Biochemist: The target is the Virulence factor membrane-bound polymerase C-terminal domain-containing protein from Variovorax sp., possibly just one domain of it: MLLFQNTVRFAELTTTELTPQNAAYINALAKDMLHFSPEPRVVSQLLDSAVLLGRTDEVAFYSARYKAAFPQAYAQWLKSEKLPRQSLGPLQ

The starting nanobody, numbered sequentially, is: EVQLVESGGGLVQAGGSLRLSCVASGISVFENLMAWYRQPPGNERDWVATIIGRYTLYADSVKGRFTVSRDNAKNTLYLQMNSLEPEDTATYYCWDSFSDIWGQGTLVTVSS

Structure prediction before any mutation:
Amino acid sequence: MLLFQNTVRFAELTTTELTPQNAAYINALAKDMLHFSPEPRVVSQLLDSAVLLGRTDEVAFYSARYKAAFPQAYAQWLKSEKLPRQSLGPLQ
Amino acid sequence: EVQLVESGGGLVQAGGSLRLSCVASGISVFENLMAWYRQPPGNERDWVATIIGRYTLYADSVKGRFTVSRDNAKNTLYLQMNSLEPEDTATYYCWDSFSDIWGQGTLVTVSS
């Protein structure tokens, strides 16, 4: 029963497009899912949402764990460009 | 052993520019979350900028004026500082979040 509910939440987490408006929701959902499914896609959504929210302490904490636990997936996450550049870099 | 060495600090007039460097050993500046902090005279360390993978993040006080970058071949982190103001006067530190190691710092003095 609990595994089926988490399967539905996992599907929501992995299919929902991350935006500034839903970033806090996605971040909270990803944190909850880590308790049940500590797998790369959950950590990636947690990190991407934390970056969009500007939560540098969370990015530092979870990126270190991601590298330690899933080094190959972490290397691929480092190369992914899912967020708009203007939300991440210096103002032009 | 992790070691970070900053350089490029100095005296500059308001409106001027400087580029700081942080040469790293024992870690990868590409793979780790790297950051710049600064400590103004008589104050606590303040966060300036963070870089991890393709992402950069900046404190509001430096957005549009400072740019963090890196050279993976030289394992070096950079901070380009433009339109400098007297309030930017501080010792600037490079930090590796994964090892929690700091560099020795490089002093930047901005005169009016």
């Amino acid at each position: 029963m609990l595994l089926f509910q988490n399967t539905v939440r996992f599907a929501e987490l992995t299919t929902t497009e991350l935006t500034p408006q839903n970033a806090a929701y996605i971040n909270a959902l990803a944190k909850d899912m880590l308790h049940f499914s500590p797998e790369p896609r959950v950590v990636s959504q947690l990190l991407d949402s934390a970056v969009l929210l500007g939560r540098t302490d969370e990015v530092a904490f979870y990126s270190a764990r991601y590298k330690a636990a899933f080094p190959q997936a972490y290397a691929q996450w480092l190369k992914s460009e899912k967020l708009p550049r203007q939300s991440l870099g210096p103002l032009q | 052993e992790v070691q970070l060495v900053e350089s490029g600090g100095g005296l500059v007039q308001a409106g001027g520019s400087l580029r700081l460097s942080c040469v790293a050993s024992g870690i990868s500046v590409f793979e780790n979350l790297m950051a710049w902090y600064r400590q103004p005279p008589g104050n606590e360390r303040d966060w300036v900028a963070t870089i991890i993978g393709r992402y950069t993040l900046y404190a509001d006080s430096v957005k549009g004026r400072f740019t963090v970058s890196r050279d993976n071949a030289k394992n070096t982190l950079y901070l380009q500082m433009n339109s400098l103001e007297p309030e930017d006067t501080a010792t600037y530190y490079c930090w590796d979040s994964f090892s929690d190691i700091w560099g020795q710092g490089t002093l930047v003095t901005v005169s009016s």

Structural biologist: Every structure and outcome we discuss is a computational prediction, not a measurement.

Biochemist: The first design makes R54L in the binder's CDR2. The arginine hydrogen-bonds to the backbone of target W77 and S80 and lies against S80 and E81. What does leucine do?

Structural biologist: It ranks better and is carried forward. Leucine gives up those hydrogen bonds and rests against target K79 and E81, perhaps using the nonpolar stems of their side chains.

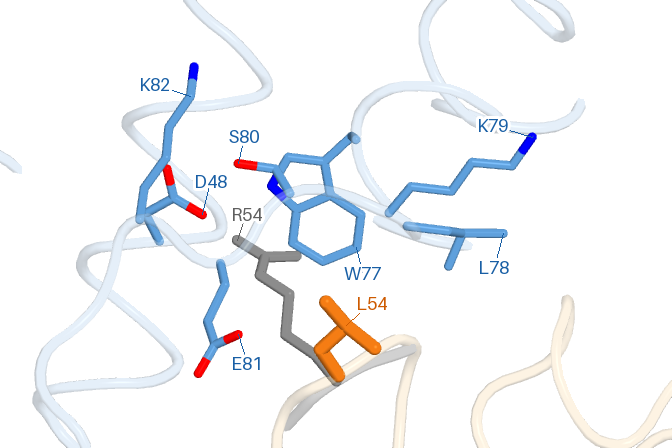
Binder R54L near target W77, K79, S80 and E81, with the old side chain gray, the new one orange and target residues blue. In every panel, a dashed line is a polar contact in that particular model; a bond that most other predictions lack is treated as absent in the text.

Biochemist: Next come I52K and L54M in CDR2. Binder I52 touches target V59 and W77, and L54 touches K79 and E81.

Structural biologist: The pair ranks far worse, and the binder can't be placed reliably. Burying a lysine's charge against hydrophobic residues is a plausible cause, but the methionine may contribute.

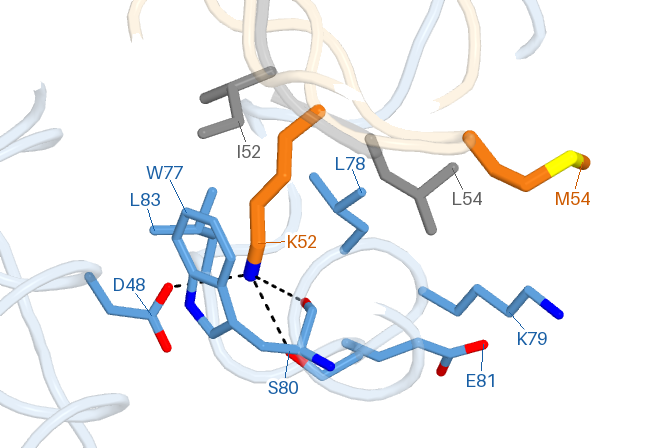
Binder I52K and L54M near target W77, K79 and E81.

Biochemist: What about E31I in CDR1? The glutamate forms a salt bridge with target K67, makes a backbone hydrogen bond to Y74 and touches L78.

Structural biologist: It ranks about level with the best design so far, so E31 stays. Isoleucine keeps the backbone bond and leans on K67 and L78, while the salt bridge and binder N32's hydrogen bond to K67 disappear. Nonpolar contact may make up for them.

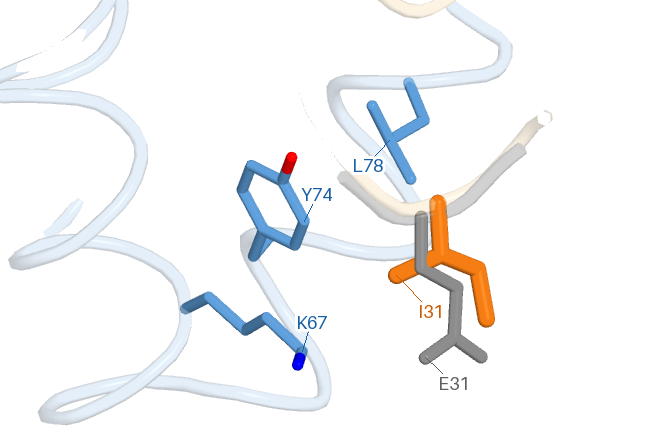
Binder E31I beside target K67, Y74 and L78.

Biochemist: And Y55L? This CDR2 tyrosine sits against target V51 and L83.

Structural biologist: That design is predicted to bind worse. Leucine retains both neighbors and reaches target L88 too, so the contacts alone don't explain the loss.

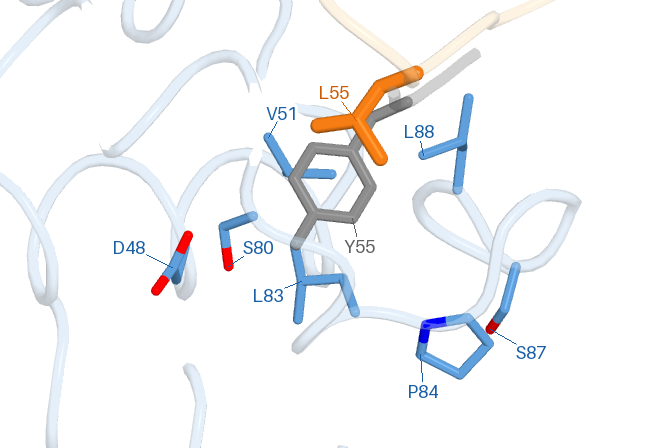
Binder Y55L among target V51, L83 and L88.

Biochemist: Suppose E31R comes with Y55S, replacing both the glutamate paired with target K67 and the tyrosine on V51 and L83.

Structural biologist: The calculation strongly disfavors it and finds no trustworthy binding arrangement. Arginine could repel K67, and serine could leave the hydrophobic patch uncovered. We can't separate the two effects.

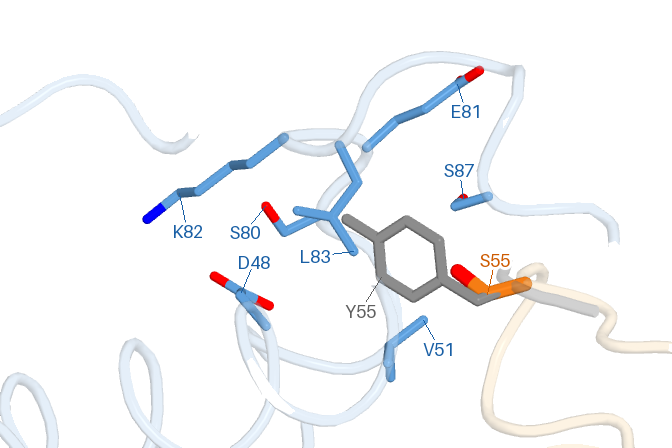
Binder Y55S near target V51 and L83, with the variant laid onto the earlier design's pose.

Biochemist: How does Y55W fare, with a larger ring against target V51 and L83?

Structural biologist: It ranks worse, although tryptophan touches the same residues. Since leucine also falls short, I infer that tyrosine's shape or hydroxyl matters beyond hydrophobicity. In the starting model, that tyrosine hydrogen-bonds to target D48.

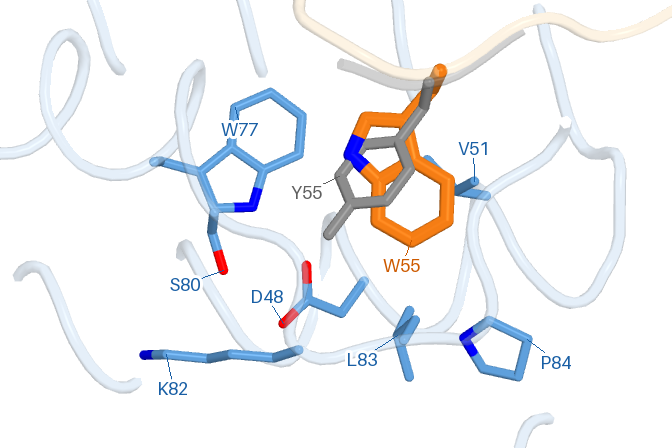
Binder Y55W near target D48, V51 and L83.

Biochemist: In CDR3, binder S97 only grazes target A60. What happens with S97N?

Structural biologist: The ranking is essentially unchanged, and serine stays. Asparagine lies against A60 and hydrogen-bonds to its backbone, but that may only repay the cost of taking the amide out of water.

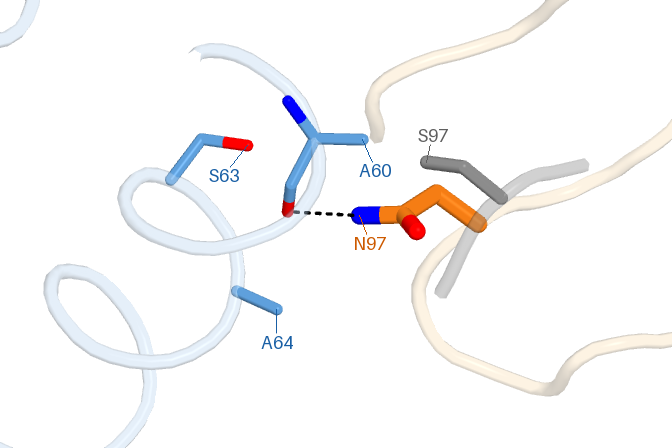
Binder S97N beside target A60, S63 and A64.

Biochemist: Now L54R restores the arginine where leucine meets target K79 and E81. It comes with S99N in CDR3, where serine has no lasting target contact.

Structural biologist: The calculation has no clear preference, so neither is kept. Arginine forms a salt bridge with target E81, and binder N99 remains uninvolved. This tempers the first result: leucine's advantage isn't evident when the arginine comes with S99N.

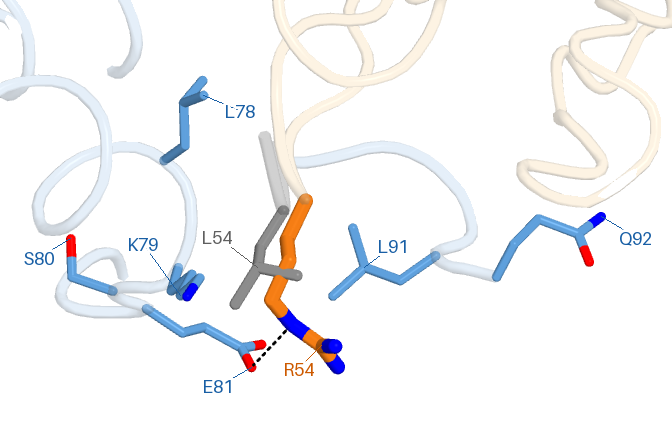
Binder L54R near target K79, S80 and E81.

Biochemist: Binder L33, in CDR1, rests on target V59 and A60. How does L33I do?

Structural biologist: It is predicted to bind far worse. Isoleucine loses both contacts and touches target S63 instead. It is the same size as leucine but branches closer to the backbone, which probably spoils the fit against this helix.

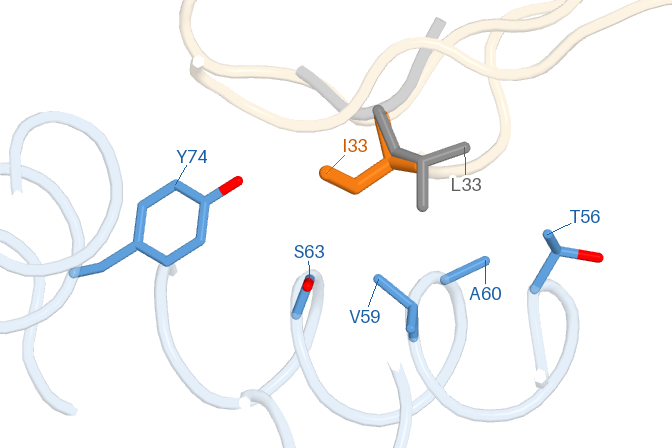
Binder L33I near target V59, A60 and S63.

Biochemist: Then there's Y58Q, at a CDR2 tyrosine that brushes target L88, G89 and P90.

Structural biologist: The effect is computed to be roughly neutral, and tyrosine is retained. Glutamine makes no persistent contact, suggesting that this edge of the interface contributes little.

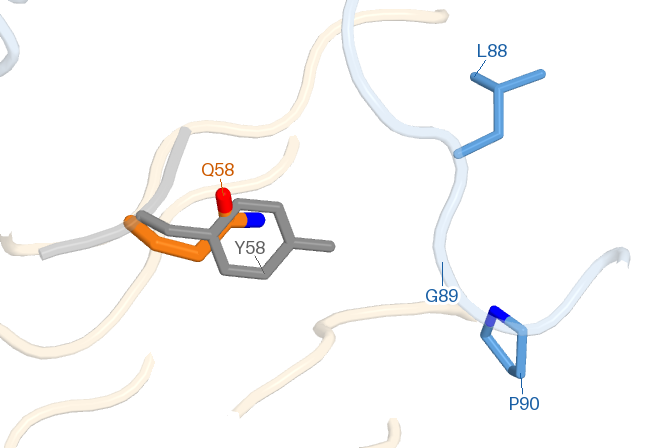
Binder Y58Q beside target L88, G89 and P90.

Biochemist: What if L33F replaces the leucine on target V59 and A60?

Structural biologist: The substitution is computed to be highly unfavorable. Phenylalanine keeps both contacts and adds target T56, yet the ring may be too bulky for the site. Taken with isoleucine, this suggests a need for leucine's particular shape.

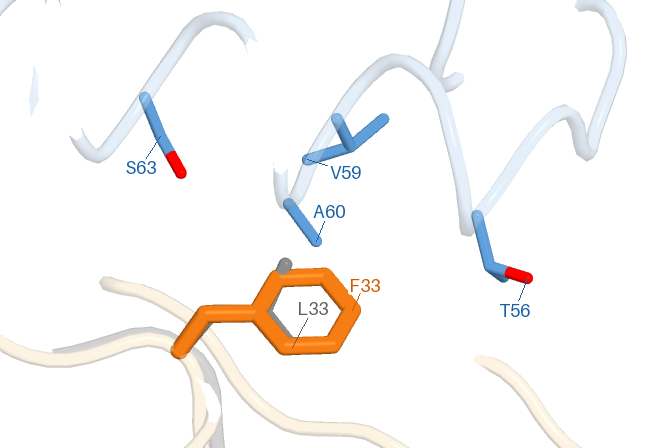
Binder L33F against target T56, V59 and A60.

Biochemist: Consider L54V with L57I, both in CDR2. Binder L54 contacts target K79 and E81, while L57 contacts V51, T56 and G89.

Structural biologist: Together they rank worse. Valine keeps only E81, and isoleucine only T56. Both branch near the backbone and seem to lack reach, though either could account for the drop.

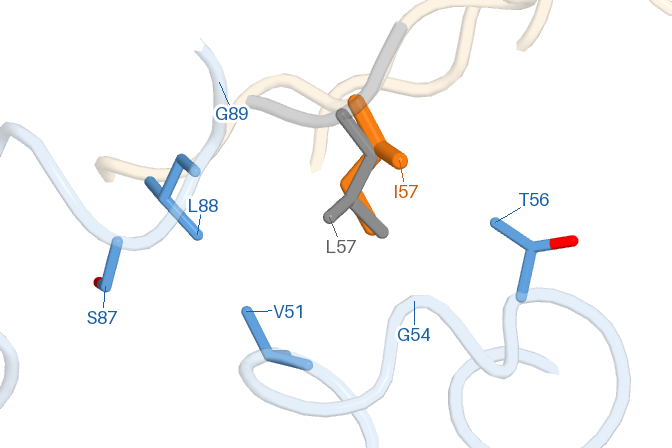
Binder L57I near target V51, T56 and G89.

Biochemist: And F30W with I52F? Binder F30, in CDR1, lies on target L78, and I52 on V59 and W77.

Structural biologist: This design is strongly disfavored by the calculation. Tryptophan still meets L78, and phenylalanine adds target S63 and L78 to isoleucine's contacts, but binder L54 loses target K79. A larger ring might be pushing CDR2 out of place, though neither substitution is isolated.

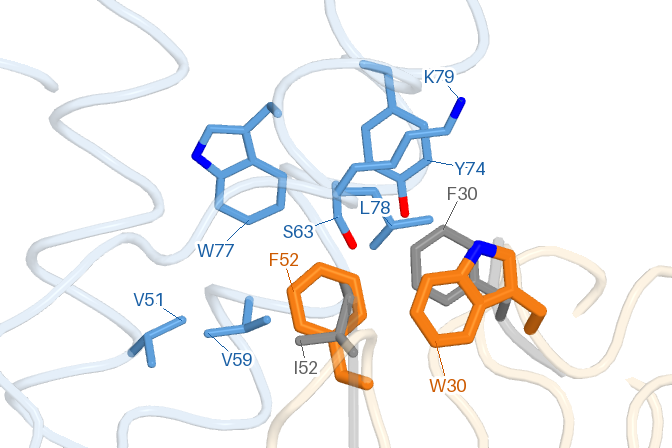
Binder I52F and F30W near target V59, S63, W77 and L78.

Biochemist: Take L57M with F98Y. Binder L57 touches target V51, T56 and G89, and F98 in CDR3 lies along S63, A64, K67 and Y74.

Structural biologist: It is predicted to bind better and becomes the best design so far. Tyrosine preserves the ring's contacts and adds hydrogen bonds to target S63 and Y74. Flexible methionine settles against V51, G54 and T56. Either the added hydroxyl or a closer nonpolar fit could explain the gain.

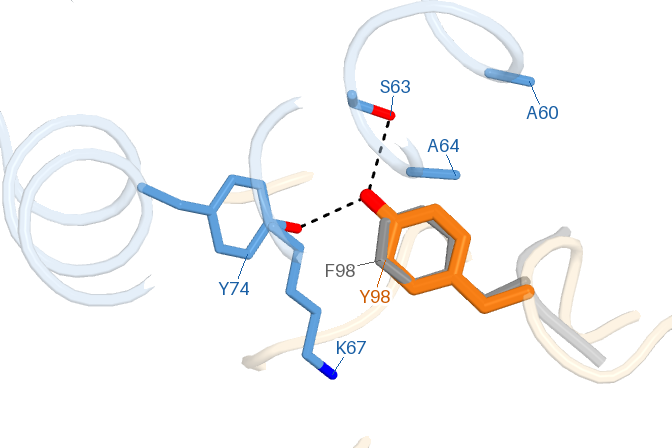
Binder F98Y beside target S63, A64, K67 and Y74.

Biochemist: On that background, L33I is paired with Y58S. Binder L33 still sits on target V59 and A60, and Y58 now rests on P90.

Structural biologist: It ranks far worse, with no dependable model of the complex. L33I was very unfavorable alone, making it the likelier cause, although serine's share is unknown.

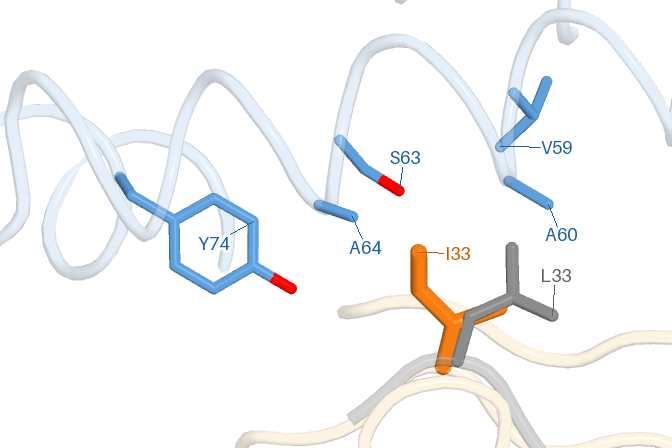
Binder L33I near target V59, A60 and S63.

Biochemist: What of L33V and M57N? They replace the leucine on target V59 and A60 and the methionine on V51, G54 and T56.

Structural biologist: The combination is computed to be very unfavorable, and the binder's placement is uncertain. Valine is shorter than leucine and branches like isoleucine, while asparagine brings a polar group to a largely nonpolar patch. Both could hurt.

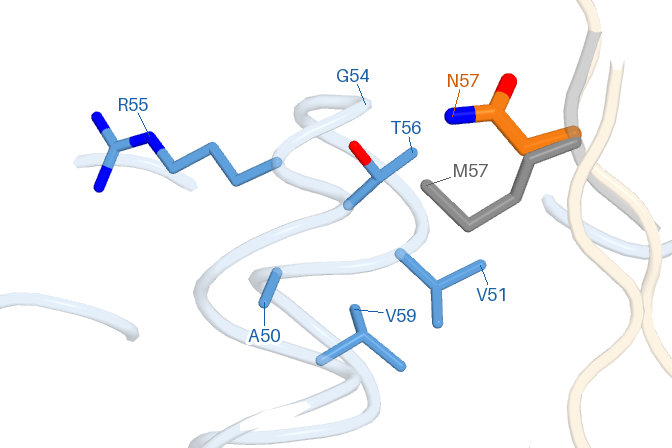
Binder M57N near target V51, G54 and T56, with the variant laid onto the earlier design's pose.

Biochemist: Here F30W is combined with S97A. Binder F30 contacts target L78, and S97 just skims A60.

Structural biologist: The calculation favors this design, and both substitutions are carried forward. Tryptophan stays on L78 and alanine only skims A60, so the contacts don't explain the gain. A broader ring or the removal of an underused hydroxyl might help. It also points to I52F as the trouble in the earlier pairing, although the background differs.

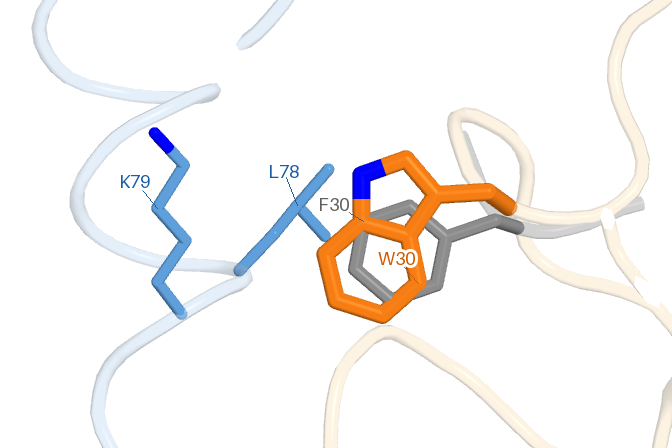
Binder F30W beside target L78 and K79.

Biochemist: How about Y55F with M57L? Binder Y55 here hydrogen-bonds to target D48 and touches V51, W77 and L83. M57 covers V51, G54, T56 and V59.

Structural biologist: Predicted binding is far worse. Phenylalanine keeps the nonpolar contacts but has no hydroxyl for D48, and leucine holds only T56. Either loss, or both, could be responsible.

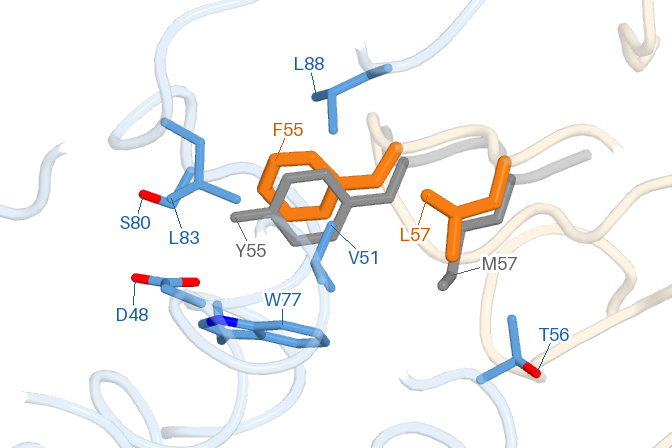
Binder Y55F and M57L near target D48, V51, T56, W77 and L83.

Biochemist: Which design is best overall?

Structural biologist: The one carrying F30W, R54L, L57M, S97A and F98Y. It ranks far better than the start, and its interface is predicted with confidence: EVQLVESGGGLVQAGGSLRLSCVASGISVWENLMAWYRQPPGNERDWVATIIGLYTMYADSVKGRFTVSRDNAKNTLYLQMNSLEPEDTATYYCWDAYSDIWGQGTLVTVSS

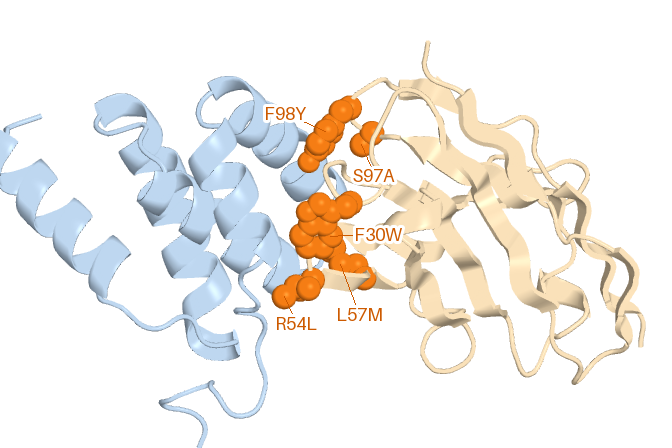
The final complex, with the target pale blue, the binder pale orange and side chains that differ from the start as orange spheres.

Biochemist: So what does this target want from a binder?

Structural biologist: The predictions favor closely fitted hydrophobic side chains with well-placed hydroxyls. The clearest preferences are binder L33 on target V59 and A60, and binder Y55, which covers target V51, W77 and L83 and can hydrogen-bond to D48. Binder I52 meets target W77, and the framework's W47 meets target T56.

The best design also has flexible M57 across target V51, G54, T56 and V59, and Y98 hydrogen-bonding to target S63 and Y74. Binder W30 covers target L78, with a small A97 near target A60. These arrived in pairs, so their individual worth is uncertain.

Other binder positions look more tolerant. E31 and N32 engage target K67, yet isoleucine does about as well at 31. L54 lies on target K79 and E81 and makes a backbone hydrogen bond with L78, though arginine may also serve. Position 58 accepts glutamine.

The predictions argue against early branching or a ring at binder position 33, and against replacing Y55. Less firmly, they disfavor charge or extra bulk at 52 and a short polar side chain at 57. Touching more target residues does not by itself improve predicted binding.